User: The target is a polymer-forming cytoskeletal protein from Pelagibius: MAKTFQPRRPVSAVDTALGVRPGAGVLGLAKSEPASQAAEARPEGTLIVGKGIFVKGEIESCLTLVVEGRVEASLAADDLKVRKDGVFGGNAVVETASIAGEFEGDLTVRGLLTIEAGGRVKGTIRYSEIVIQSGGQIRGDVGLIPALVADEDVA

The starting design is an 87-residue minibinder: GLSPAIKALEVDPDERLLRIIFPDGSVIKVWPSPKTNLSLQARVGDLQATIRIRYKAEEGILEVEIKDGDDEKKPWEIFRFLVKKPQ

Predicted complex (target, then binder):
Amino acid sequence: MAKTFQPRRPVSAVDTALGVRPGAGVLGLAKSEPASQAAEARPEGTLIVGKGIFVKGEIESCLTLVVEGRVEASLAADDLKVRKDGVFGGNAVVETASIAGEFEGDLTVRGLLTIEAGGRVKGTIRYSEIVIQSGGQIRGDVGLIPALVADEDVA
Amino acid sequence: GLSPAIKALEVDPDERLLRIIFPDGSVIKVWPSPKTNLSLQARVGDLQATIRIRYKAEEGILEVEIKDGDDEKKPWEIFRFLVKKPQ
């Protein structure tokens, strides 16, 4: 009945913790939801830094980082999403990025960089593909990742 | 225990979701993967904690370590939660 509270500060516990749910079943939700094989966008490996929080550090073992607050970090991830009020500063190496808030620093996007409406990106920026929506801004030392330029120039 | 900067840790073992709840209601959400090994300094207002998150997928154990502030002299408190394994 009650995951009512962490009774105390356990020193080191494998005990059932606050927030444990009974749901022993698989929560793929595919059968209740339309697309079982398609599965939701990969929540696994996602870190969301909520509004009002300032996080510093190195984030190297993350699939998706979603920034709604403020992050100053060295980031290695598959995907970076900076939401409208979010701010990311530092260095990021990612496969994809979507910036609706602010990014400042070094950004390397091995695939698609999307700068959404209102997004502001500044610094040393490298990408394979870029989409800038109306009202998006990018400034600084901007260009393609160097390894991507060869094939189309072969005459 | 929990740092004064952290109001609660909530875990949904079926979703493999960790919520780190701060006193002002703000939240860090983590869906760990087998690769997850995070060390974060988180600050809300004047309160700060250092948080490490590791997921031992073969054991189905989500490990969260919390230290008050960033003072290296302060001890780490370690919390382990049983969660759904990958696949």

Where does it sit on the target?

Expert: Two binder strands pair with the target through backbone hydrogen bonds. Strand 3 runs along target residues G45 to G50, and strand 4 along target F54 and K56. Binder side chains also meet a hydrophobic patch formed by the target's L47, I53, V55 and I59. These structures, and the effect of every change, are computed rather than measured.

User: What happens to binding if we go with S33D in the binder?

Expert: Predicted binding gets much weaker. This loop serine rests against target E44, and the aspartate also reaches target G45 and L63. The binder shifts and gains hydrogen bonds elsewhere, but its K84 ends up near target R42. Repulsion there, and between the new acid and E44, may outweigh those gains.

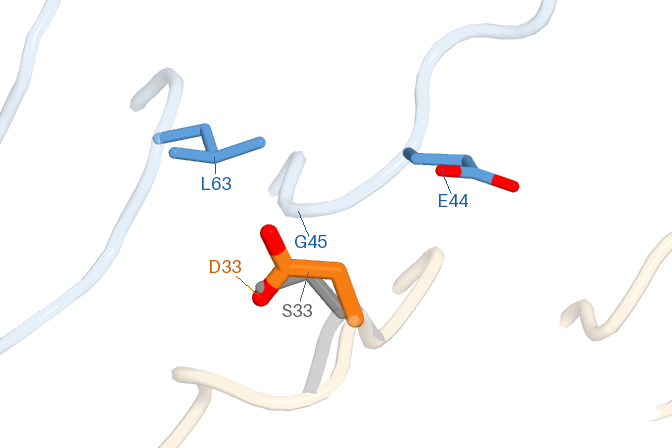
S33D near target E44, G45 and L63, with the old binder laid onto the new pose, the old side chain gray, the new one orange and target residues blue. These views use one predicted model apiece and draw its polar contacts as dashes; the description keeps to bonds found in a majority of the models.

User: Is R16W+K35L deleterious to binding of the target?

Expert: Yes, it is predicted to be deleterious. Binder R16, on strand 2, forms a salt bridge with target E44, whereas tryptophan finds no lasting partner. In a binder loop, K35 has a backbone hydrogen bond to target S61, which leucine only grazes. Either lost polar contact could matter.

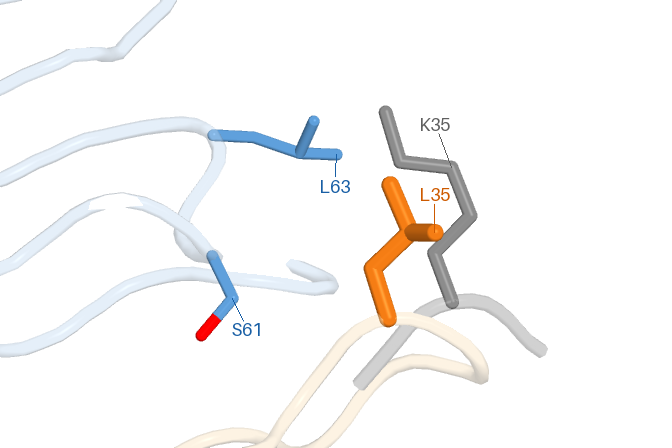
K35L with target S61 and L63.

User: Would you tag N37P as better, worse or a tie?

Expert: Worse, by a large predicted margin. Binder N37, on strand 4, only brushes target S61, yet with proline the binder cannot be placed reliably. Proline restricts the backbone and lacks an amide hydrogen, so it probably distorts this pairing strand.

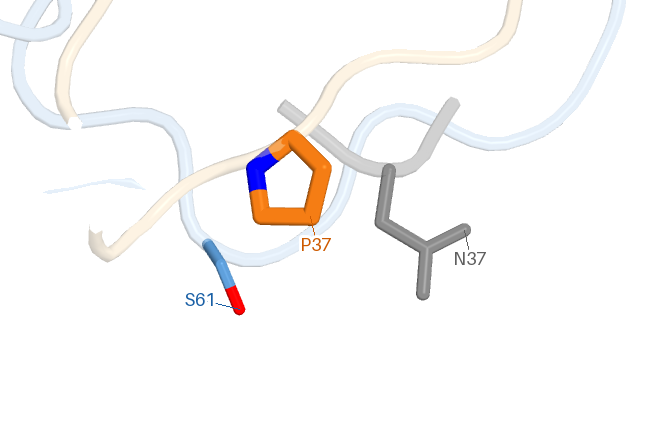
N37P with target S61.

User: Is L40I harmful or helpful?

Expert: Harmful, according to the prediction. From strand 4, binder L40 reaches target L47, V55 and I59. Isoleucine keeps only V55, and the binder moves. Both side chains are hydrophobic, so shape is the likely issue: isoleucine branches closer to the backbone and may fill the patch less well.

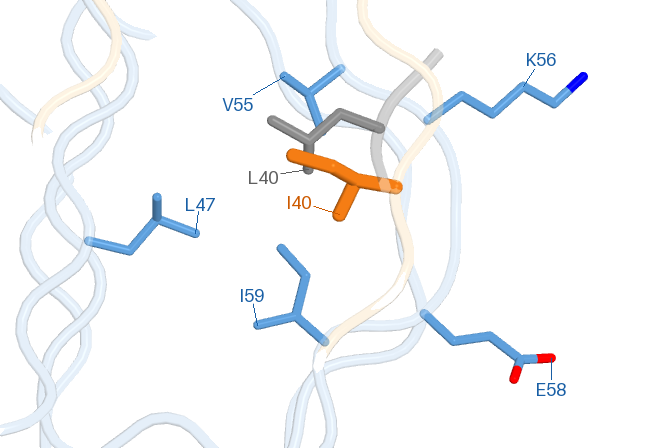
L40I with target L47, V55 and I59.

User: What happens if we go with L40D?

Expert: Binding is expected to get much weaker. Where leucine sits against target L47, V55 and I59, aspartate leaves the design without a dependable placement. Burying a charge among hydrophobic side chains is costly, which is the likely reason.

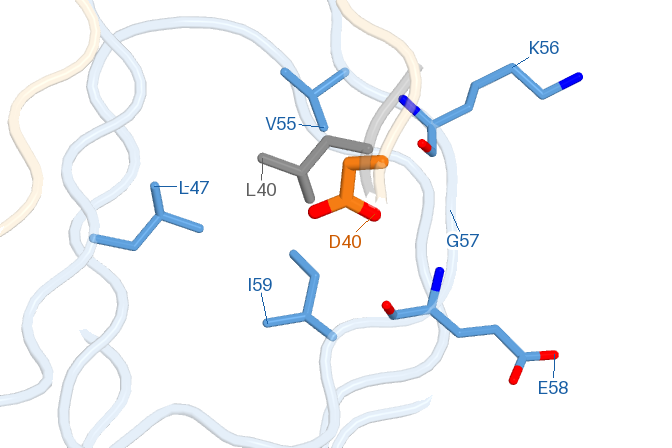
L40D laid onto the earlier design's pose, with target L47, V55 and I59.

User: Is Q41L+A42I deleterious to binding?

Expert: Yes, strongly so in the prediction. On strand 4, binder position 41 keeps its backbone hydrogen bond and packing with target K56, while position 42 still only skims target I53, F54 and V55. The binder shifts, and its S39 gains a backbone hydrogen bond with target E58. These contacts don't explain the loss.

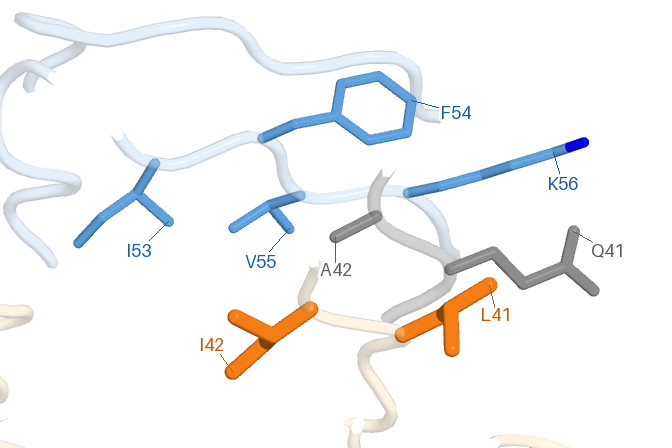
Q41L+A42I with target I53, F54, V55 and K56.

User: How would you tag D14H: better, worse or tie?

Expert: A predicted tie. Neither aspartate nor histidine in this binder loop keeps a stable contact with the target, which fits a neutral result even though the pose moves. The starting design remains the best design so far.

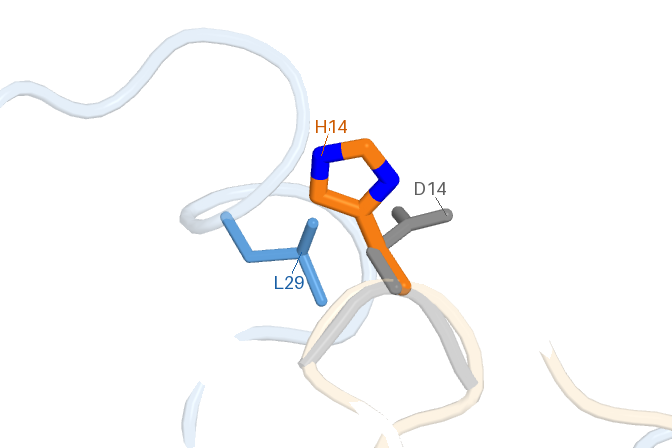
D14H with target L29, the old binder laid onto the new pose.

User: Is D14E+L40Q harmful or helpful?

Expert: Very harmful, the prediction suggests. The loop glutamate gains only a glancing contact with target R8. Glutamine at binder position 40 keeps target V55 but loses L47 and I59, while binder S26 gains a hydrogen bond to the backbone of target K51 in the altered pose. A polar amide on the hydrophobic patch is a plausible cause, in line with the other L40 changes, though it isn't tested alone.

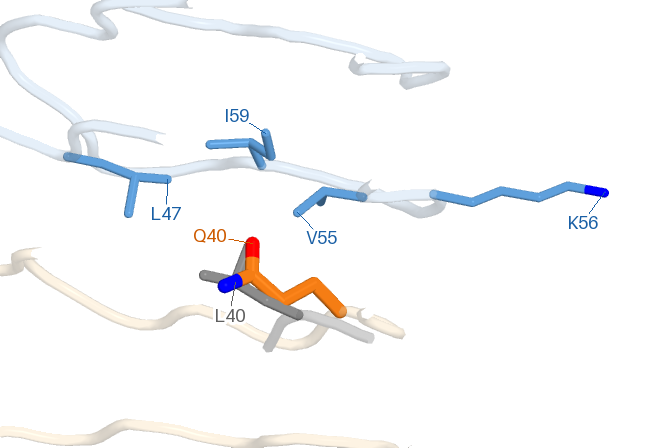
L40Q with target L47, V55, K56 and I59.

User: What does T36V+S39D do to binding?

Expert: Modelled binding gets much weaker. In the binder loop, valine presses on target S61, which threonine only grazes. On strand 4, S39 lightly touches target G57 and E58, and aspartate retains just E58. The binder shifts, and its S26 again bonds to the backbone of target K51. Placing an acid beside E58 may be unfavorable, but the two changes can't be separated.

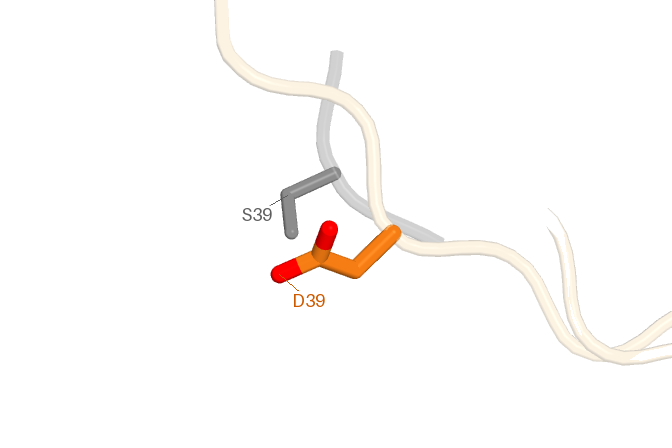
S39D, with no target residue close enough to draw.

User: Is E10Y deleterious to binding of the target?

Expert: Yes, it is computed to be deleterious. Neither residue at this strand 1 position has a lasting target contact. However, the pose changes and binder R16 loses its salt bridge with target E44, so the effect may be indirect.

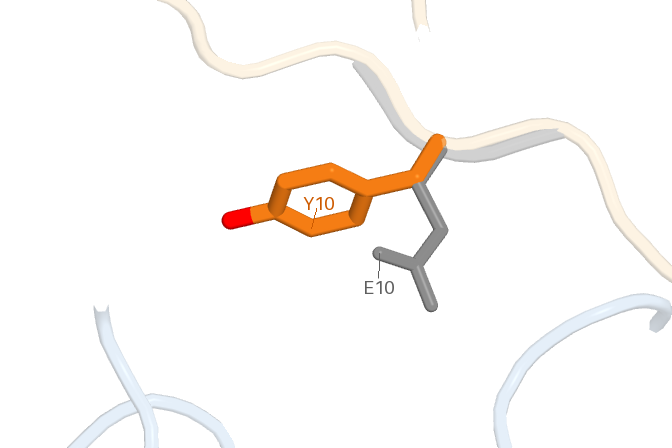
E10Y, with the old binder laid onto the new pose and no target residue near enough to draw.

User: Better, worse or tie for S3P+S26A?

Expert: Better, as predicted. Binder position 3 lies in a loop and has no steady hold on the target before or after. Position 26, on strand 3, rests on target I53 as either serine or alanine, though the pose adjusts. Alanine may suit that hydrophobic neighbor, and proline may stiffen the loop, but neither can be credited alone. Both are carried forward in the best design so far.

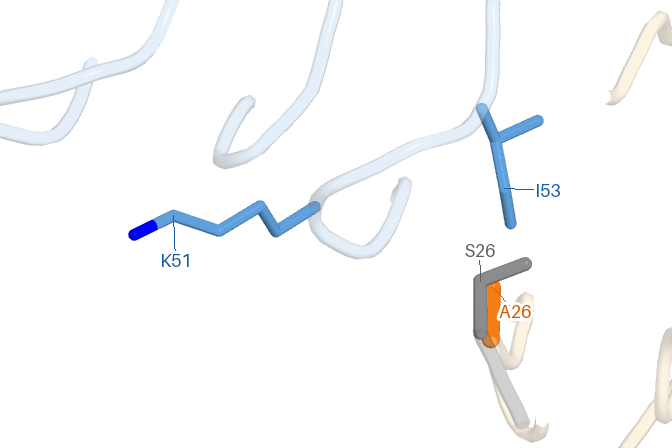
S26A with target K51 and I53.

User: On that design, is I28V+L38F harmful or helpful?

Expert: Harmful, going by the prediction. On strand 3, the smaller valine still meets target I53. On strand 4, L38 only skims target L47 and I59, whereas phenylalanine lies against both and target C62, with the binder repositioned. Added contact need not mean a better fit: the ring may crowd the site, or valine may cover I53 less well.

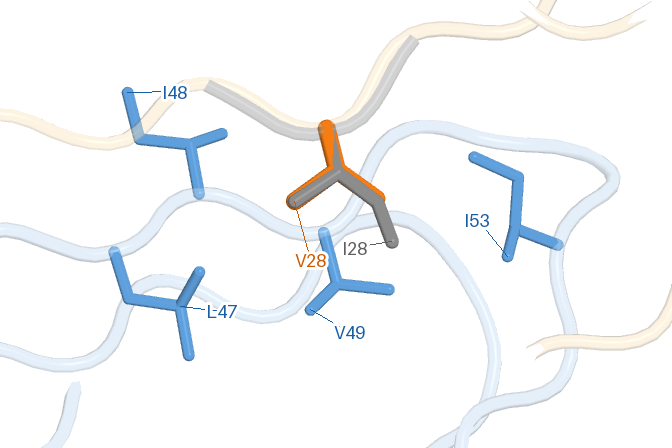
I28V with target L47, I48, V49 and I53, the old binder laid onto the new pose.

User: What happens to binding if we go with V30F?

Expert: Predicted binding improves. Valine on strand 3 hardly reaches target T46 and L47, while phenylalanine settles against both, probably filling space left open beside the paired strands. As the binder shifts, its N37 gains a backbone hydrogen bond to target S61, and its R16 comes near the similarly charged target R42. V30F joins the best design so far.

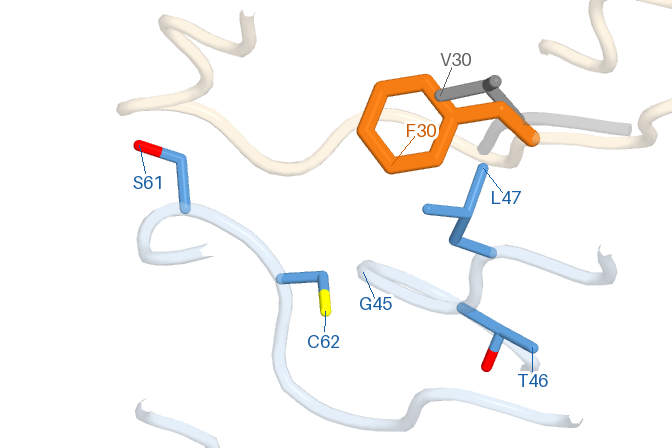
V30F with target G45, T46, L47, S61 and C62.

User: Is V27E deleterious to binding?

Expert: No, it is predicted to be neutral. This strand 3 position keeps its hydrogen bond with target G50 despite a shift in pose. The bond joins backbone to backbone, which probably explains why a very different side chain is tolerated. The binder keeps V27.

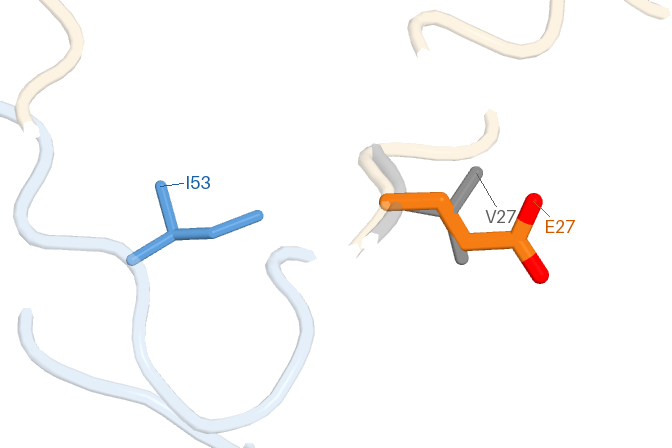
V27E with target I53, the old binder laid onto the new pose.

User: Which tag fits V11F: better, worse or tie?

Expert: Better, in the prediction. Neither valine nor phenylalanine at this strand 1 position touches the target consistently, so direct contacts don't explain the gain. The pose moves, perhaps because the ring alters packing within the binder. V11F is carried forward into the best design so far.

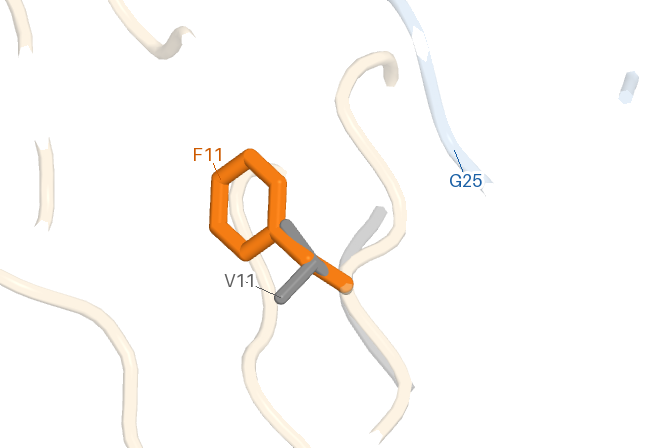
V11F with target G25, the old binder laid onto the new pose.

User: Is S39H harmful or helpful?

Expert: Neither, by the prediction. Serine on strand 4 brushes target G57 and E58, and histidine adds only a faint touch on target K56. Neither side chain seems to contribute much, and the binder keeps S39.

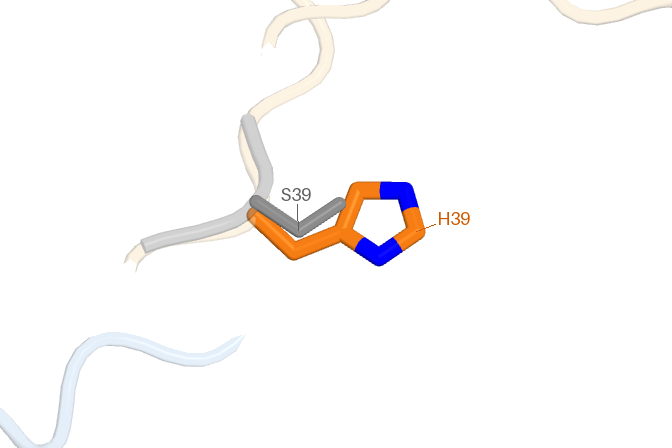
S39H, with no target residue close enough to draw.

User: Which design is best overall?

Expert: The one carrying S3P+V11F+S26A+V30F, which has a confidently modelled interface and is predicted to bind far better than the start. Its sequence is: GLPPAIKALEFDPDERLLRIIFPDGAVIKFWPSPKTNLSLQARVGDLQATIRIRYKAEEGILEVEIKDGDDEKKPWEIFRFLVKKPQ

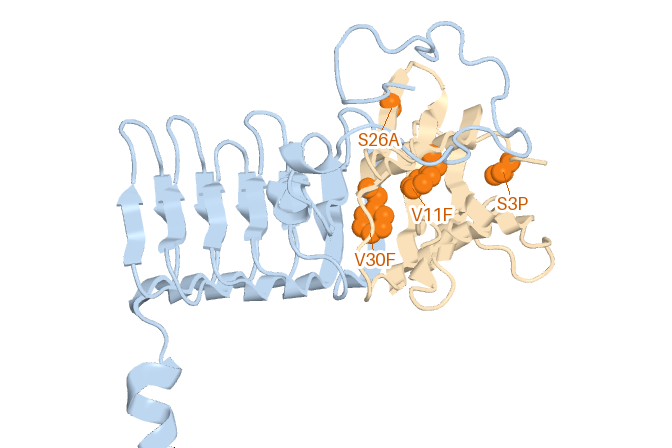
The whole final complex, with the target pale blue, the binder pale orange and the side chains changed by S3P+V11F+S26A+V30F as orange spheres.

User: What does this target want from a binder?

Expert: The predictions favor two strands that pair with the target's backbone. Binder V27, K29 and W31 bond to target G50, I48, T46 and G45, while binder Q41 and R43 bond to target K56 and F54. Binder N37 adds a backbone bond to target S61.

They also favor hydrophobic side chains of the right shape along those strands. Leucine at binder position 40, against target V55 and I59, outperforms every replacement tried, and phenylalanine at position 30 covers target T46 and L47 better than valine. Binder W31 lies across target P43, E44, T46 and I48, and binder F22, A26, I28 and V44 surround target I53. Outside the steady contacts, binder F11 is favored, as is P3 when paired with A26, for reasons that remain uncertain.

The predictions argue against proline at binder position 37, an acid at position 33 beside target E44, and aspartate or even isoleucine at position 40. E10Y is disfavored too, as are the pairs R16W+K35L, Q41L+A42I, D14E+L40Q, T36V+S39D and I28V+L38F, whose individual changes are unresolved. D14H, V27E and S39H appear tolerated but bring no predicted gain.